# Designing a minibinder for a DUF5348 protein

How can a small protein grip a surface that mixes charged groups with aromatic and aliphatic side chains? It has to cover the oily patches while offering partners to the polar groups it shields from water. Here that surface belongs to a DUF5348 domain-containing protein from Selenomonadaceae.

Target sequence: MEGEIVWRKNQYMLQYFADGDEHLIPIHVGDTVEVLLNDAWVKTTVGMRMGEPHFMDINYGDGIGCIGRIFDTEHNP

Starting binder, 87 residues: PLPPNLRIDAEPDPNSPDGRRLLYLIRVTGSLDAAELDRVVREIVAFVSALKAAGIPFLAPVRFSGDDPVSQRAQREARRLVRRLEQ

Modelled complex:
């Protein structure tokens, strides 16, 4: 599933639209996602920094506003 | 002088190649109206601009607790402005 990484409900969420409807998939600590950075997919894991979820493997702020994707086998509902 | 709903915490960035970059977590808490949100965005930009002017290497994540459309728009605007200031 591909969408925009947003910060909603005090957590990372993947936002995508289907048939004009907004859908939000929670991204939890321990999840692996891919983030589109400089035209390349970068695989990263969500950890904790300063008591909040943070992507551990990217150097672009916190990933909010980036295009991201999750795969069913690596996503916890 | 910061608004009471604006909190800034810092730690060394573990992904810093030379160990000098700081991670500044900027949090906006509570339910704010549009005028308060505009003020908070300006305060965030002022803080980050001072870091850049001081030559401090940083990343500055910005997170708002408000889920309403006005708060979410302010979060995107703050992130956009801060991204221009990051090195």
């Amino acid at each position: 599933m591909e969408g925009e990484i947003v910060w909603r409900k005090n957590q990372y969420m993947l936002q995508y639209f289907a048939d004009g409807d907004e859908h939000l998939i929670p991204i939890h600590v321990g999840d692996t996602v891919e983030v589109l950075l400089n035209d390349a997919w970068v695989k990263t894991t969500v950890g904790m920094r300063m008591g909040e979820p943070h992507f551990m493997d990217i150097n672009y702020g916190d990933g909010i506003g980036c295009i991201g994707r999750i795969f069913d086998t690596e996503h916890n509902p | 002088p910061l608004p009471p709903n604006l909190r800034i915490d810092a730690e060394p960035d573990p992904n810093s190649p030379d160990g000098r970059r700081l991670l500044y977590l900027i949090r906006v808490t509570g339910s704010l109206d549009a005028a308060e949100l505009d003020r908070v965005v300006r305060e965030i930009v002022a803080f980050v601009s001072a870091l850049k002017a001081a030559g401090i290497p940083f990343l500055a994540p910005v997170r708002f607790s408000g889920d309403d459309p006005v708060s979410q728009r302010a979060q995107r605007e703050a992130r956009r402005l801060v991204r221009r200031l990051e090195q």

All structures and binding effects are computed rather than measured, so they may be mistaken. Each trial mutates the current lead, the best design so far. Residues belong to the binder unless marked as the target's.

## The third strand and the loops

Q: Is the Asp9Ala/Arg63Thr/Arg79Tyr variant predicted to bind more strongly or more weakly than the starting design?

A: Far more weakly. Arg63, on the third strand, originally rests against target Trp7, hydrogen-bonds to target Tyr12, His54 and the Pro53 backbone, and pairs with target Glu52 and Asp62. Asp9 and Arg79 only graze the target. Threonine is probably too short to sustain that network, but the variant cannot be placed reliably, and no single mutation can be blamed.

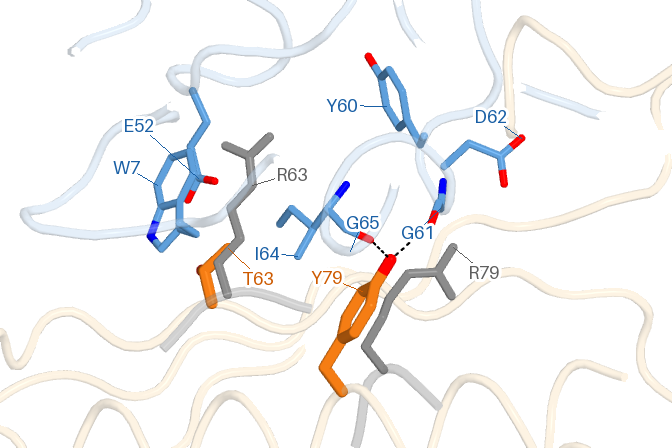
Arg63Thr and Arg79Tyr near target Trp7, Glu52, Asp62 and Ile64, with old side chains gray, new ones orange and target residues blue. Only one of the repeated predictions is pictured each time, with dashes for its possible hydrogen bonds; some don't hold up in repeat predictions, and the text doesn't count them.

Q: Does Ala50Arg/Ser65Asn weaken the predicted interaction?

A: No, it is essentially unaffected. Loop residue Asn65 hydrogen-bonds to target Asn10, which serine only brushes, while position 50 stays out of contact. The new bond may merely replace one with water.

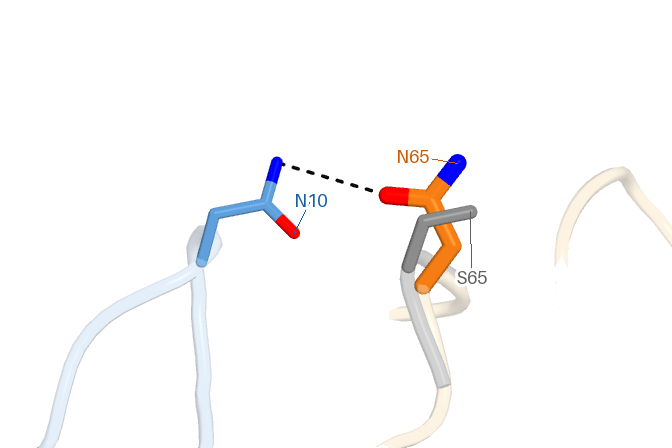
Ser65Asn beside target Asn10.

Q: Would you expect Asn15Arg/Val70Ala to make a better or a worse binder?

A: Neither; the prediction stays comparable. Arg15 keeps the loop's hydrogen bond to the target Met56 backbone and adds a salt bridge to target Asp57. Arg21 loses its bond to target Asn59, perhaps offsetting this. Position 70 makes no lasting contact.

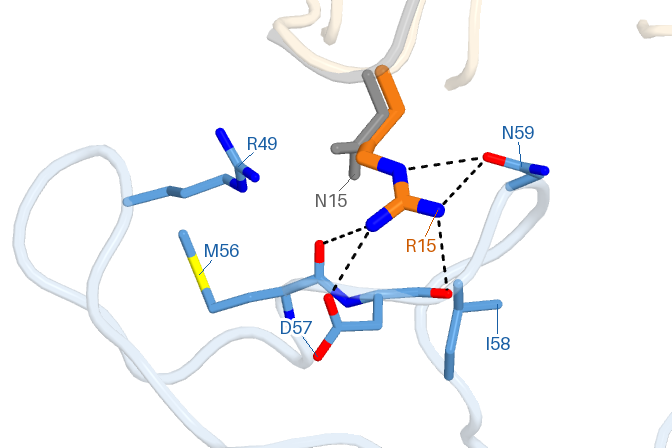
Asn15Arg near target Met56, Asp57 and Asn59.

Q: Which better describes Asn5Arg/Pro61Ser: a stronger predicted binder than the current lead, or a weaker one?

A: A stronger one, and both mutations are carried forward. Pro61 lies against target His54 and Asp62; serine stays beside that aspartate and hydrogen-bonds to it. Leu23 and Leu59 gain packing against target Gly61 and Tyr60, respectively. A hydroxyl plausibly suits this acidic spot, although Arg5, away from the interface, could also contribute.

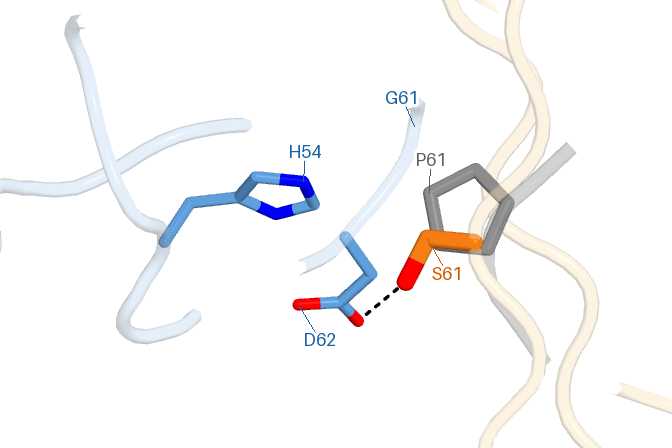
Pro61Ser near target His54, Gly61 and Asp62.

Q: Does Asn15Met/Glu86Asp weaken the modelled interaction?

A: Yes, it does. Met15 leans on target Asp57 but gives up the hydrogen bond to the target Met56 backbone. On the second helix, the shorter Asp86 loses glutamate's bond to the target Gly61 backbone. Ser61 and Arg63 also lose their polar links to target Asp62, suggesting a wider disturbance.

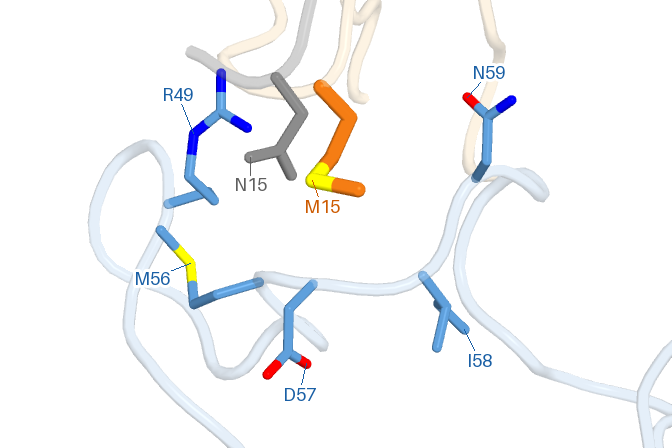
Asn15Met near target Met56 and Asp57.

## Across the binder's sheet

Q: Is Arg21Tyr/Leu25Val/Gln72Trp expected to give a better or a worse binder?

A: A worse one. Tyr21 drops arginine's hydrogen bond to target Asn59. On the second strand, Val25 still meets target Met50 but no longer reaches target Glu52. Trp72 stays against target Arg8 while losing glutamine's bond to the target Trp7 backbone. Any of these losses could matter.

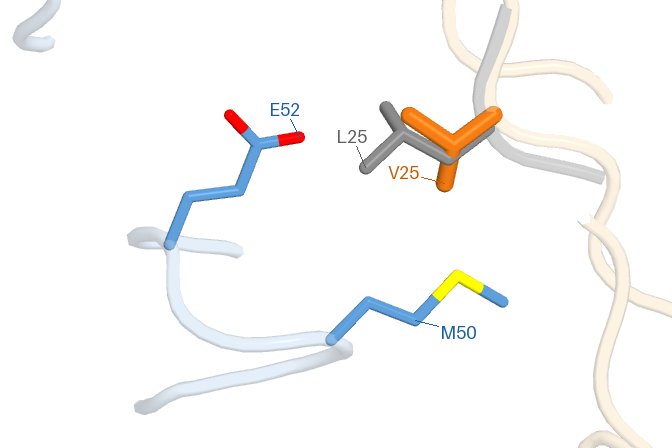
Leu25Val beside target Met50 and Glu52.

Q: Is Leu25Arg/Phe64Ile a stronger or a weaker predicted binder than the current lead?

A: A weaker one. Arg25 gains a salt bridge to target Glu52, but Leu23 and Arg27 lose contacts with target Met50. Position 64 only skims target Trp7 either way. Since Arg27 and Arg63 already pair with that glutamate, another arginine may crowd the site.

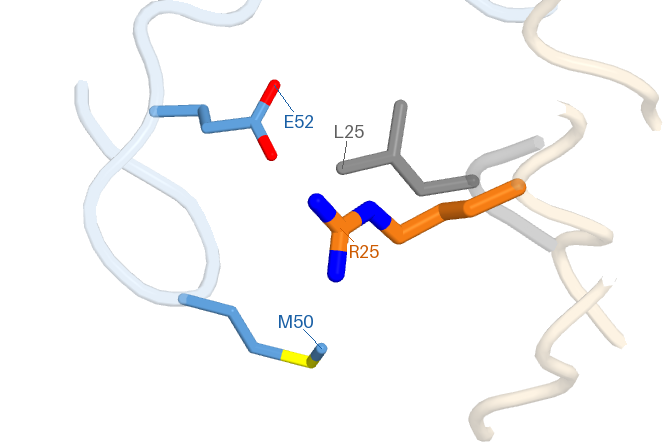
Leu25Arg beside target Met50 and Glu52.

Q: Does Glu11Gln/Asp13Tyr/Arg63Lys weaken the computed interaction?

A: Yes, it weakens it. Gln11 and Tyr13 touch target Met50, but Glu11's packing and Asp13's salt bridge with target Arg49 disappear. Lys63 preserves much of arginine's network, though not the links to target His54 and Asp62. Removing acids near a positive target residue may cost as much as the lysine does.

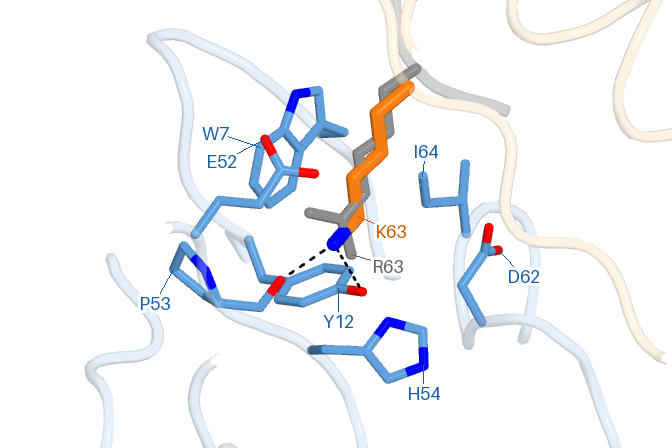
Arg63Lys among target Trp7, Tyr12, Glu52, His54 and Asp62.

Q: Can you judge whether Ala10Leu/Leu59Phe/Arg63Leu makes a better or a worse binder?

A: A far worse one, by prediction. In the current lead, Ala10 grazes target Met50 and Leu59 lies against target Tyr60 and Gly61. Leucine cannot supply Arg63's polar bonds, and the added bulk elsewhere may fit poorly. With no dependable model of this complex, both explanations are tentative.

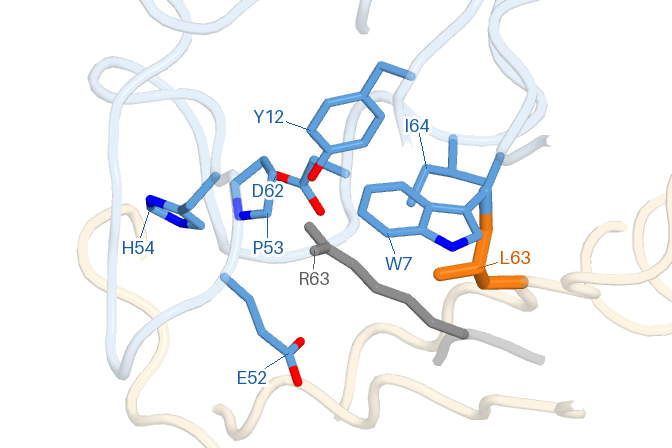
Arg63Leu among target Trp7, Tyr12, Glu52 and Asp62.

Q: Is Asp9Thr/Ser16Ala modelled as stronger or weaker than the current lead?

A: Neither; predicted binding is equivalent. Position 9 still only brushes target Met50, and loop position 16 has no stable partner. Arg27 loses its hydrogen bond to the target Met50 backbone at no apparent cost.

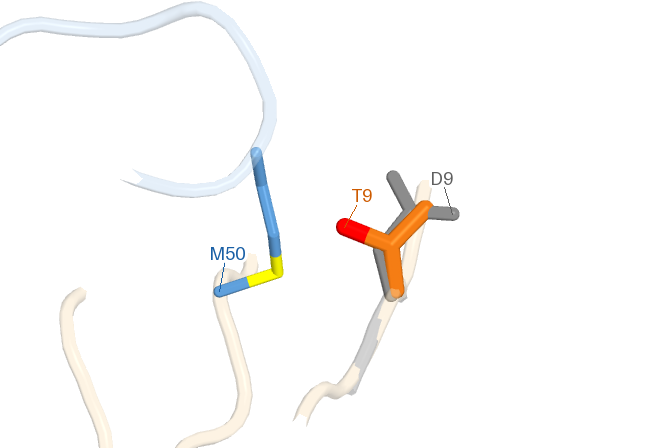
Asp9Thr near target Met50.

Q: Does Pro14Tyr/Arg27Glu weaken the predicted interaction?

A: No, it is essentially unchanged. Tyr14 loses proline's contact with target Arg49, and Glu27 puts a negative charge beside target Glu52, whose salt bridges to positions 27 and 63 both vanish. Asp9 gains packing against target Met50, but the contacts do not explain this tolerance.

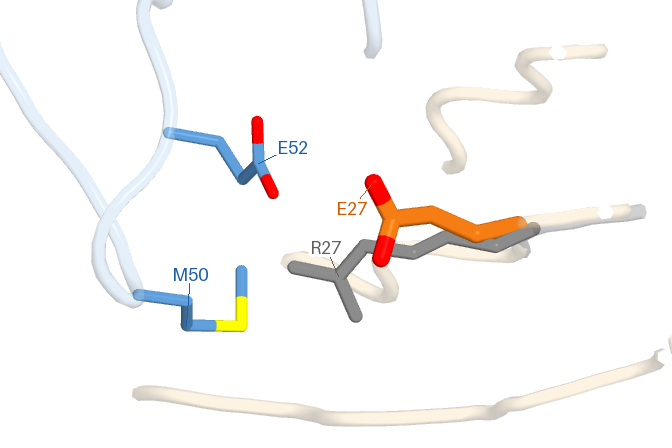
Arg27Glu beside target Met50 and Glu52.

Q: Would you expect a better or a worse binder from Tyr24Phe/Ser61Pro/Val70Ala?

A: A worse one is predicted. Restoring proline removes the hydrogen bond to target Asp62, and Leu23 leaves target Arg49 and Gly61. Positions 24 and 70 make no lasting contact before or after. This supports a role for Ser61 without isolating it.

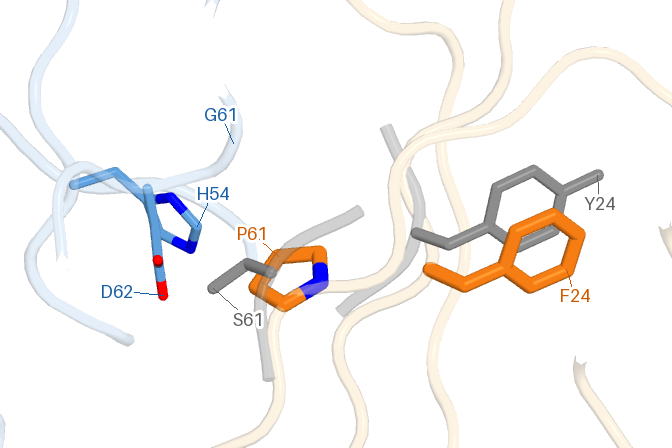
Ser61Pro and Tyr24Phe, shown with target His54, Gly61 and Asp62.

Q: Which describes Asn15Arg/Tyr24Leu/Val70Ala: stronger or weaker predicted binding?

A: Stronger, and this variant becomes the current lead. Arg15 now only grazes target Met56, while Leu24 lightly touches target Met50 and Tyr60. Leu23 shifts from target Met50 and Gly61 onto target Tyr60, joined by Ser61, and Arg83 gains a salt bridge to target Asp62. Asn15Arg/Val70Ala is neutral in the starting design, so Leu24 may be reseating the sheet, although the backgrounds differ.

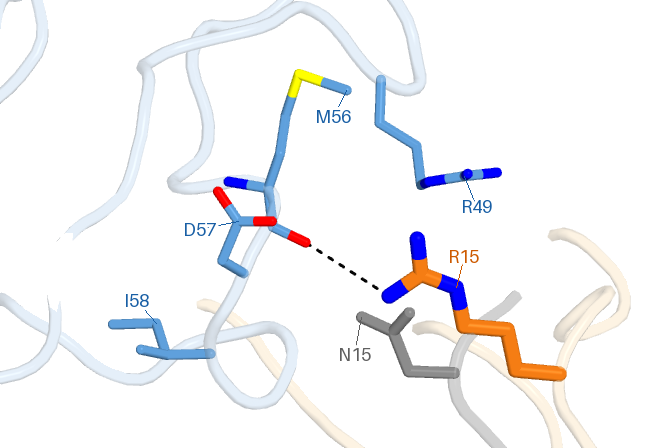
Asn15Arg near target Arg49, Met56 and Asp57.

Q: Does Leu25Met/Arg63Asn loosen the modelled interaction?

A: No, it stays about the same. Met25 covers target Met50 and Glu52 as leucine does. Asn63 loses arginine's polar bonds but remains against target Trp7, which gains a hydrogen bond from the Phe64 backbone and packing from Gln75. These may compensate, so arginine appears replaceable in this setting.

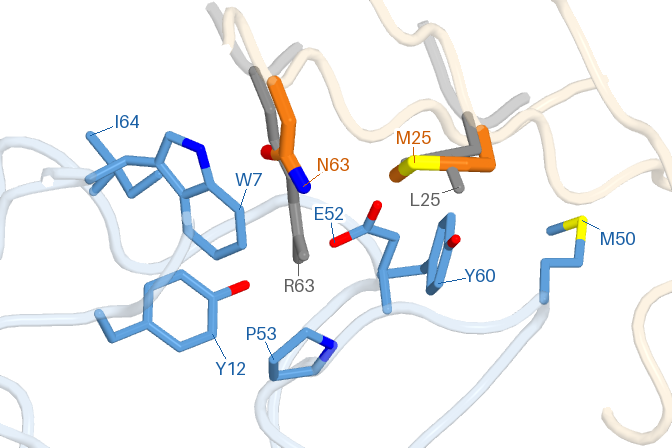
Arg63Asn and Leu25Met near target Trp7, Tyr12, Met50 and Glu52.

## The helices and their surroundings

Q: Can you assess whether Leu32Gly/Asp38Ser gives a better or a worse binder?

A: A better one, as computed, and both mutations are kept. Neither loop position 32 nor position 38 on the first helix holds a target contact, before or after. The contacts offer no explanation; an effect on the binder's own fold is possible.

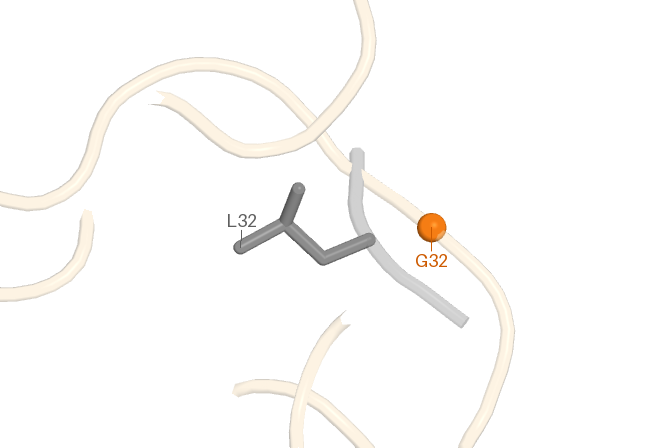
Leu32Gly, with no target residue near enough to draw.

Q: Is Ala60Tyr/Arg83Asn predicted to bind more strongly or more weakly than the current lead?

A: Far more weakly. Arg83, on the second helix, hydrogen-bonds to the target Gly61 backbone and pairs with target Asp62; short, neutral asparagine does neither. The binder's new Tyr60 only skims target Asp62. Losing the arginine is a likely cause, though tyrosine's bulk may contribute.

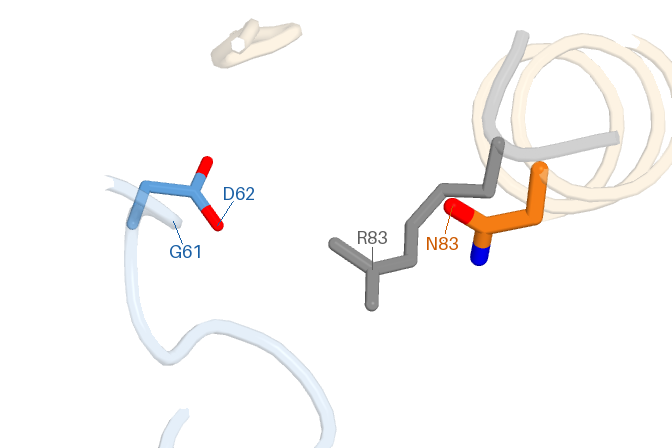
Arg83Asn near target Gly61 and Asp62.

## The whole interface

The best design carries Asn5Arg/Asn15Arg/Tyr24Leu/Leu32Gly/Asp38Ser/Pro61Ser/Val70Ala and is predicted to bind far better than the start, with a confidently modelled interface.

Final sequence: PLPPRLRIDAEPDPRSPDGRRLLLLIRVTGSGDAAELSRVVREIVAFVSALKAAGIPFLASVRFSGDDPASQRAQREARRLVRRLEQ

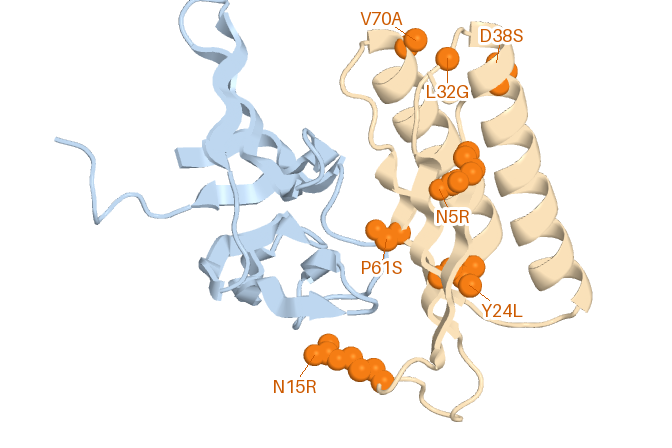
The final complex, with the target pale blue, the binder pale orange and side chains that differ from the start as orange spheres.

The predictions favor aliphatic packing bordered by complementary charges. Leu23 and Leu59 cover target Tyr60, with a small polar serine alongside at 61, while leucine or methionine at 25 covers target Met50. Glu11 pairs with target Arg49, Arg83 with target Asp62, and Arg27 and Arg63 with target Glu52, although the charge at 27 appears dispensable. Position 63 also meets target Trp7, and asparagine is tolerated there in a later lead.

The predictions disfavor variants with threonine, leucine or lysine at 63, valine or arginine at 25, proline at 61, asparagine at 83, or both acids removed from 11 and 13. Each comes with other mutations, so these are cautions rather than firm rules.